Mutating a helical minibinder against a Pseudomonas SCP domain

The target, an SCP domain-containing protein from Pseudomonas: MRLNAALGAADQGHSKAMAYGNYFAHRDPDGDMPADRARAAGYRGRQIGENIAAGQSSPGKAMAGWLASPGHCANLMNPMFTQVGAGFASEARSDEGVYWTMVFGAQ

The starting design, an 84-residue minibinder: KFSKEEFREVIEELKEELRELFKELGVDEKVFEKYIKEILEGKDPFEAFEKMLDYLHEEAVKKGNEEAIQLVMKYYLEQARMRN

This is the structural model for those sequences.
């Protein structure tokens, strides 16, 4: 699994948007989905998976929550994904405080 | 699924990359050596590695180092795949 700069930029942006906009969803308020954000950041792969989490005090706790959820775990373990990016943001005024994003891709 | 011994071998191969990450984040060489020793010589290398990654994530966030955050999260993912 390799880091991809476009996926990283998209994920950092999504975590910030969730934190500063105080929402928790794959879909942005303007209608963008994970694939739209990745494409806007320059990612050309068509296969995208996204895991989000909110409130966990460490990345290990976010990861543990994803591993315990079958849909999220499928993204983590899917051998077709070869590229990854991550995002993290905190905002004390938000409902969850912290927001984690991982996006997986294949090219 | 990796055994503890197989995981220690992977960490030994990554040792210099991990050293560079500590250095990039301005963390004392002694702190790096302490974490590496616990991973390679302690009872549970998976748990010791997670503690190291938690520490590195905190440092990366304090410094605003987004590249380091990406790399730390990749290590979390790779460990999760090896363990499960």
């Amino acid at each position: 699994m390799r880091l991809n700069a476009a996926l990283g930029a998209a994920d950092q942006g999504h975590s910030k948007a969730m934190a500063y906009g105080n929402y928790f969803a794959h879909r942005d308020p303007d209608g963008d989905m994970p694939a739209d954000r990745a494409r806007a950041a320059g990612y050309r792969g068509r296969q995208i998976g996204e895991n989000i989490a909110a409130g966990q005090s460490s990345p290990g706790k976010a990861m543990a929550g994803w591993l315990a959820s079958p849909g999220h775990c499928a993204n983590l373990m899917n051998p077709m994904f070869t590229q990854v990016g991550a995002g993290f943001a905190s905002e004390a005024r938000s409902d969850e405080g912290v927001y984690w994003t991982m996006v997986f891709g294949a090219q | 699924k990796f055994s503890k011994e197989e995981f220690r071998e992977v960490i030994e191969e990554l040792k210099e990359e991990l050293r560079e990450l500590f250095k990039e984040l301005g963390v004392d060489e002694k702190v790096f050596e302490k974490y590496i020793k616990e991973i390679l010589e302690g009872k549970d290398p998976f748990e010791a590695f997670e503690k190291m990654l938690d520490y590195l994530h905190e440092e990366a966030v304090k410094k605003g180092n987004e590249e380091a955050i990406q790399l730390v999260m990749k290590y979390y993912l790779e460990q999760a795949r090896m363990r499960n």

The binder meets the target through its third and fourth helices. The site combines hydrophobic strand residues (L3, V84, A86, F88, W100, F104) with helical ones (Q12, K16, P59, G60, M63, L76, M77) and the terminal M1. All structures and binding outcomes here come from computation, and none is measured. Each mutant is compared with the working design, the best so far, which at first is the starting sequence.

The mutation R81Q has a neutral predicted effect. The binder's R81, on helix 4, lies against target M77 and hydrogen-bonds to the backbone of target L76 and N78. Glutamine keeps all but the N78 bond, which therefore seems dispensable.

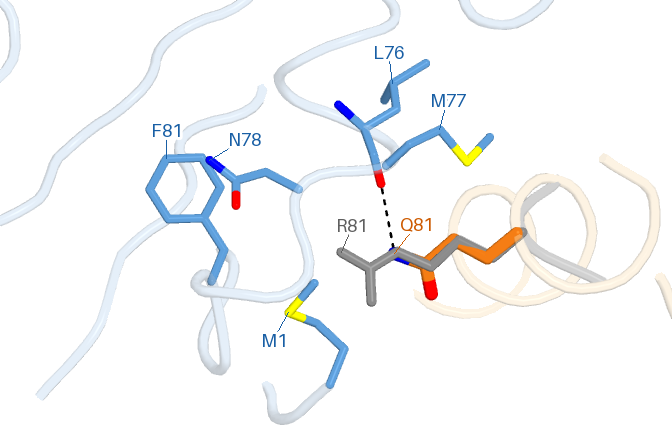
R81Q near target L76, M77 and N78, with the old side chain gray, the new one orange and target residues blue. The close-ups each come from a single predicted structure, whose polar contacts are dashed; the text counts only contacts that most of the models share.

L77P is predicted to destabilize the complex severely. The binder's L77 nestles among target M1, L76, V84 and F104, whereas the mutant cannot be placed with confidence. Proline removes much of that hydrophobic bulk and disrupts helical hydrogen bonding, and either could be responsible.

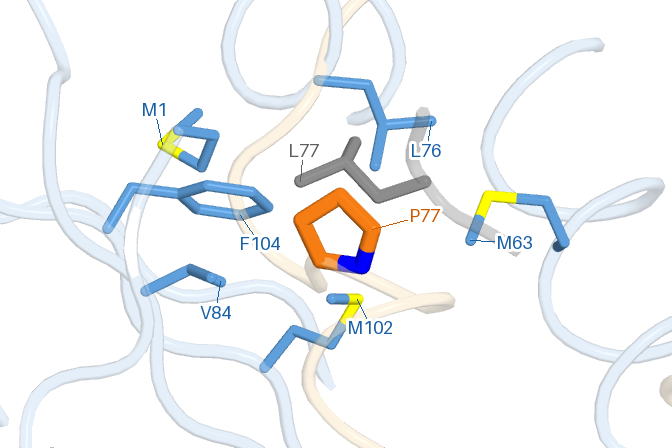
L77P laid onto the working design's pose, with target M1, L76, V84 and F104.

With K74R, the modelled interface is essentially unchanged. Both long, positive side chains rest on target L3. Elsewhere, binder E78 gains a hydrogen bond to the backbone of target M1, while binder R81 loses its bond to target N78.

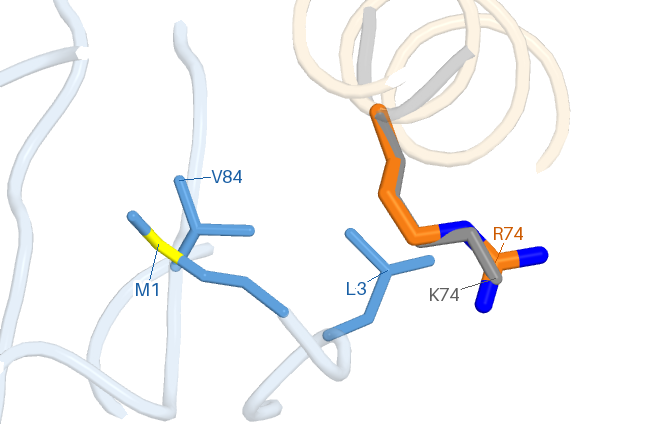
K74R beside target M1, L3 and V84.

L71E is predicted to bind about as well as the working design. Leucine packs against target L3, but glutamate only grazes it, and binder Q70 loses its hydrogen bond to the backbone of target A86. Neither loss appears costly here.

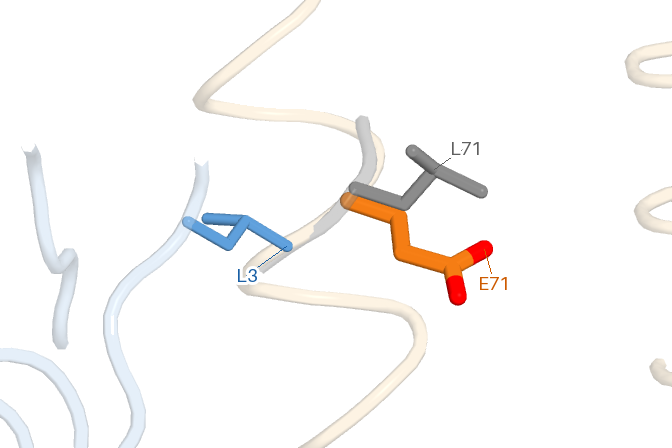
L71E beside target L3.

For E66P, the predicted effect is strongly negative. The binder's E66, early in helix 4, touches target Q12 and forms a salt bridge with target K16. Proline still reaches Q12, but the bridge disappears and the binder shifts. The charge pair probably helps position the helix, although proline's rigid backbone could also contribute.

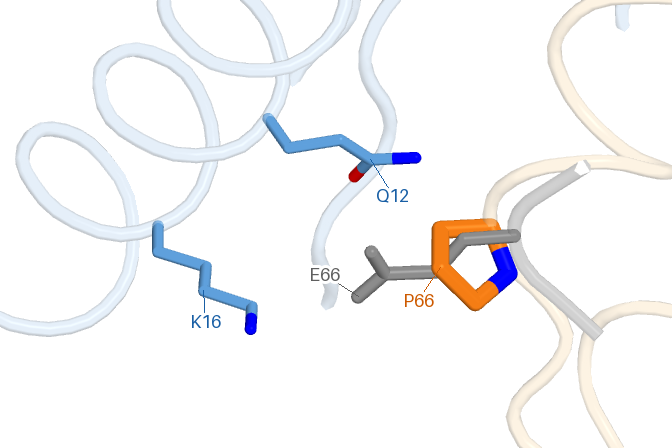
E66P with target Q12 and K16.

L71K makes little difference to predicted binding. Like glutamate, lysine gives up most of leucine's contact with target L3. Since either charge is tolerated, position 71 probably lies at the margin of the interface.

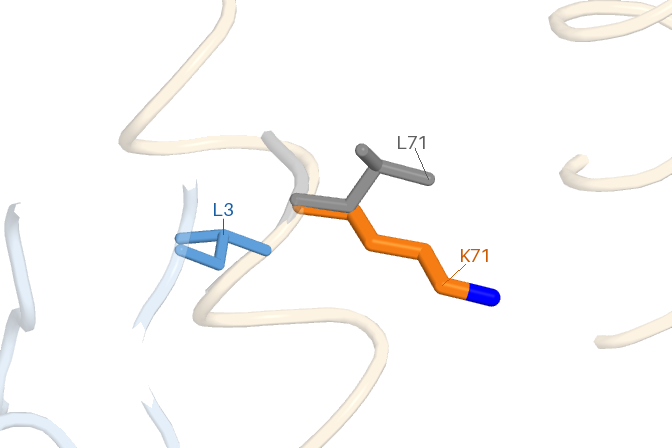
L71K next to target L3.

The modelled interface deteriorates sharply with Q70K. The binder's glutamine packs on target L3 and A86 and hydrogen-bonds to the A86 backbone. Lysine lies against G8 and A86 without that bond, perhaps leaving its charge poorly compensated. Binder I69 picks up target F88, while binder R81 loses its bond to target N78.

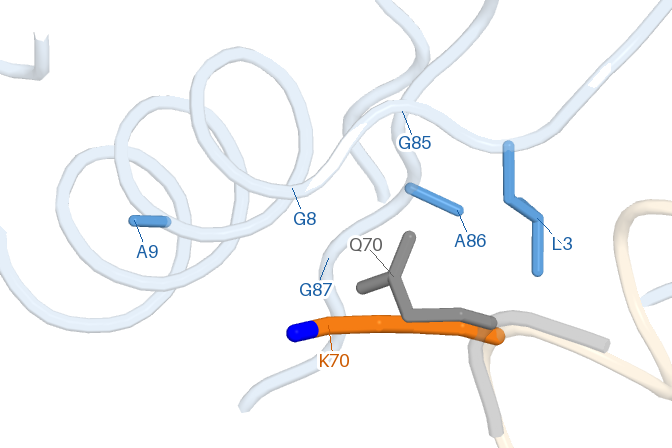
Q70K among target L3, G8, G85, A86 and G87.

H57K is predicted to bind much worse. On binder helix 3, the histidine ring sits against target P59, F88 and W100, and lysine loses F88. Binder Q70 also loses its A86 bond, though it gains target G8, and binder M73 reaches target W66. A flexible, charged chain seems a poor substitute for a ring in this aromatic patch.

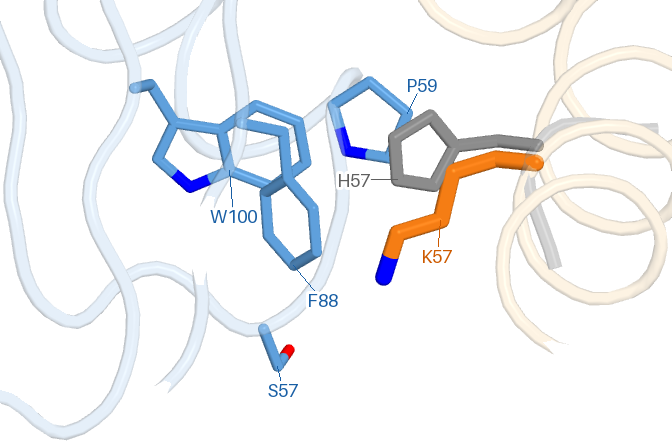
H57K with target P59, F88 and W100.

H57I has a negative predicted effect, though a milder one than lysine. Isoleucine also keeps target P59 and W100 and loses F88. Hydrophobicity alone therefore seems insufficient, and the shared loss suggests that histidine's flat shape lets it span the patch.

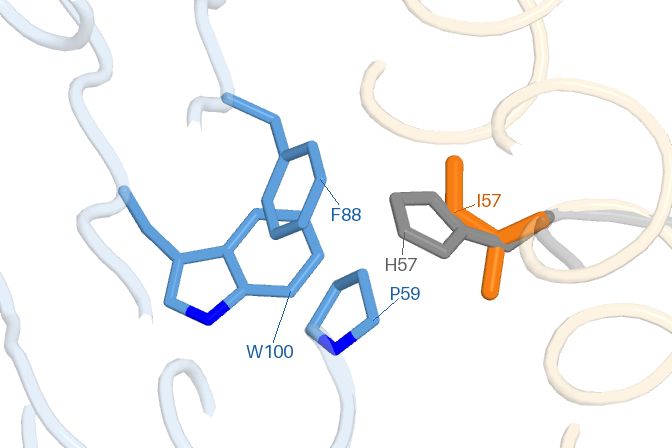
H57I against target P59, F88 and W100.

Q70L is predicted to destabilize the complex, though less than Q70K. Leucine keeps target L3 and A86 and adds G8 and G85, but cannot hydrogen-bond. Both substitutions suggest that a neutral, polar side chain suits this exposed backbone. The A86 bond is unlikely to be the whole explanation, since L71E loses it with little consequence.

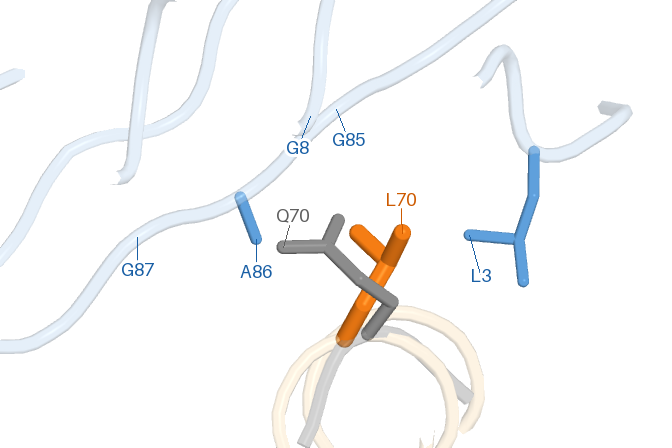
Q70L among target L3, G8, G85 and A86.

E78K leaves the modelled interface much as it was. The binder's glutamate only brushes target M1, and lysine makes no lasting contact. Reversing the charge probably matters little because the side chain is so weakly engaged.

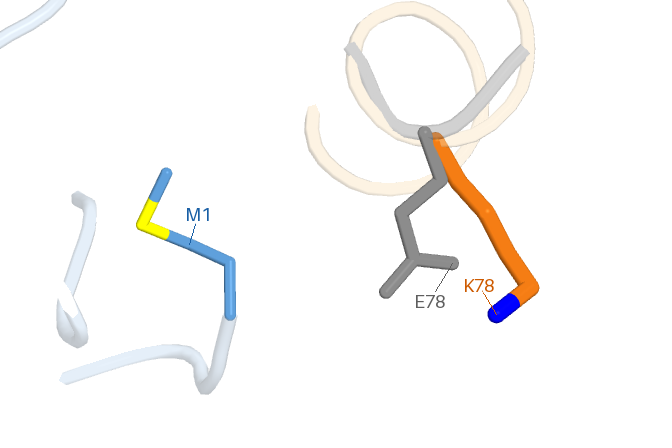
E78K near target M1.

With K74F, the modelled interface improves. Lysine touches only target L3, while phenylalanine spreads across M1, R2, L3 and V84. A broad hydrophobic ring plausibly covers this largely nonpolar surface better than lysine or arginine can.

Neighboring contacts rearrange too. Binder I69, M73 and Y76 gain target F88, G87 and M63, respectively, while binder Q70 leaves L3, M73 leaves P59 and R81 loses its N78 bond. This mutant becomes the working design.

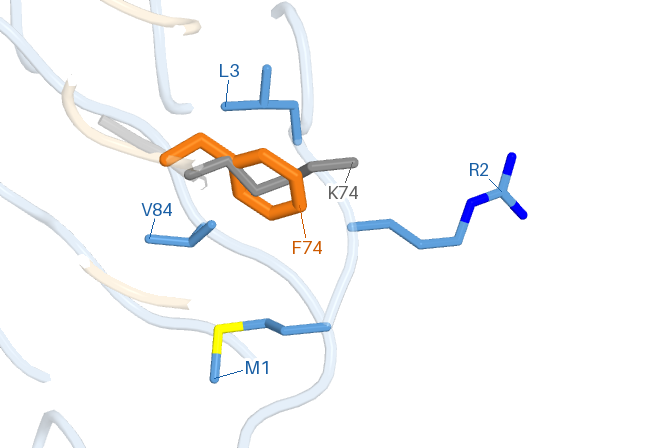
K74F with target M1, R2, L3 and V84.

Added to K74F, E78D has a neutral predicted effect. The shorter aspartate gives up glutamate's faint contact with target M1, apparently at no cost, and the mutation is not kept.

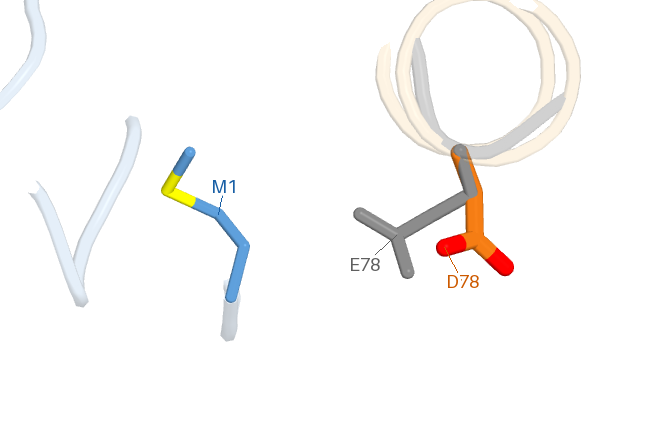
E78D near target M1.

The mutant Y76M is predicted to bind better. Methionine at this binder position touches the same target residues as tyrosine, P59, G60 and M63, so its own contacts do not explain the gain. The slimmer, flexible side chain may let helix 3 settle closer, since binder E50 now meets target G60 and binder D54 meets S58 and P59. Meanwhile, binder A80 loses target L67 and binder N84 loses target M77. The working design now carries K74F and Y76M.

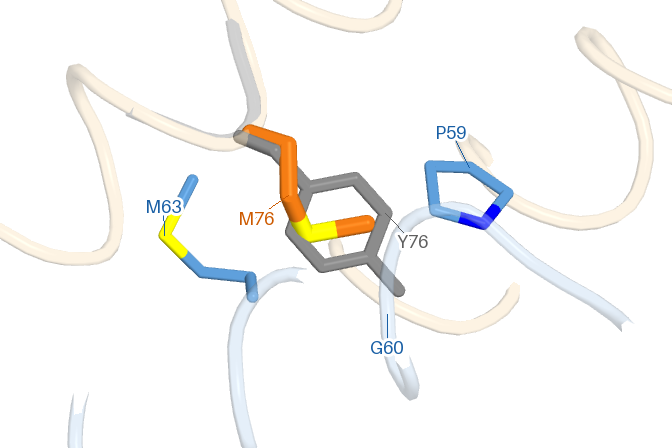
Y76M against target P59, G60 and M63.

D54N is predicted to bind about equally well and is not adopted. On binder helix 3, both aspartate and asparagine pack on target S58 and P59 and hydrogen-bond to the G60 backbone. The negative charge thus seems unnecessary.

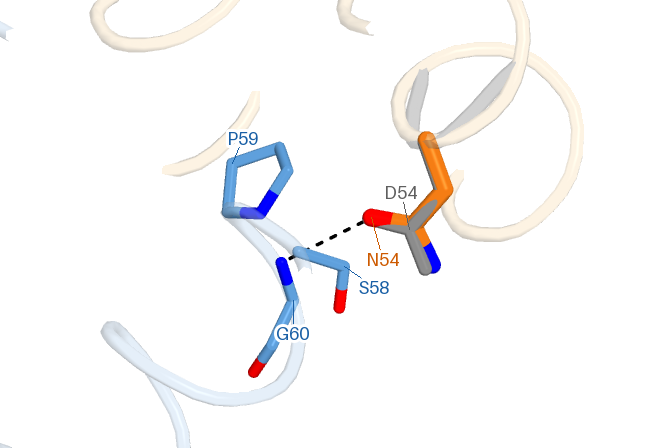
D54N with target S58, P59 and G60.

Tried again, now alongside K74F and Y76M, E78D leaves predicted binding about the same. Aspartate again has no steady contact where glutamate skims target M1, and the working design keeps E78.

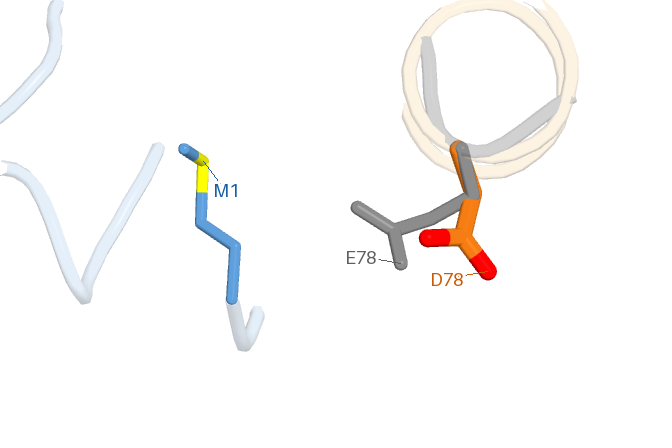
E78D in the K74F and Y76M background, near target M1.

The best design overall carries K74F and Y76M. Its interface is modelled with confidence, and it is predicted to bind far better than the start.

Its sequence: KFSKEEFREVIEELKEELRELFKELGVDEKVFEKYIKEILEGKDPFEAFEKMLDYLHEEAVKKGNEEAIQLVMFYMLEQARMRN

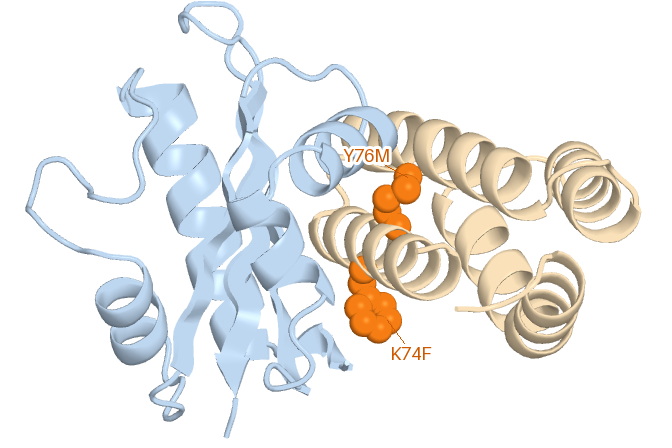
The final complex, with the target pale blue, the binder pale orange and the side chains that differ from the start as orange spheres.

For this target, the predictions favor a hydrophobic face on binder helix 4. They favor phenylalanine over a positive side chain at 74, covering target M1 through L3 and V84, and methionine over tyrosine at 76, against target P59, G60 and M63. Leucine at 77 fills the hollow lined by target M63, L76, V84, M102 and F104.

Around this core, they favor a histidine ring at binder position 57 against target P59, F88 and W100, and glutamate at 66 opposite target K16. Position 70 prefers glutamine, which in the final model hydrogen-bonds to the backbone of target G8 instead of A86. Aspartate or asparagine serves at 54, and positions 71, 78 and 81 tolerate the polar replacements tried. The changes to avoid, on these predictions, are proline at 66 or 77, lysine or isoleucine at 57, and lysine or leucine at 70.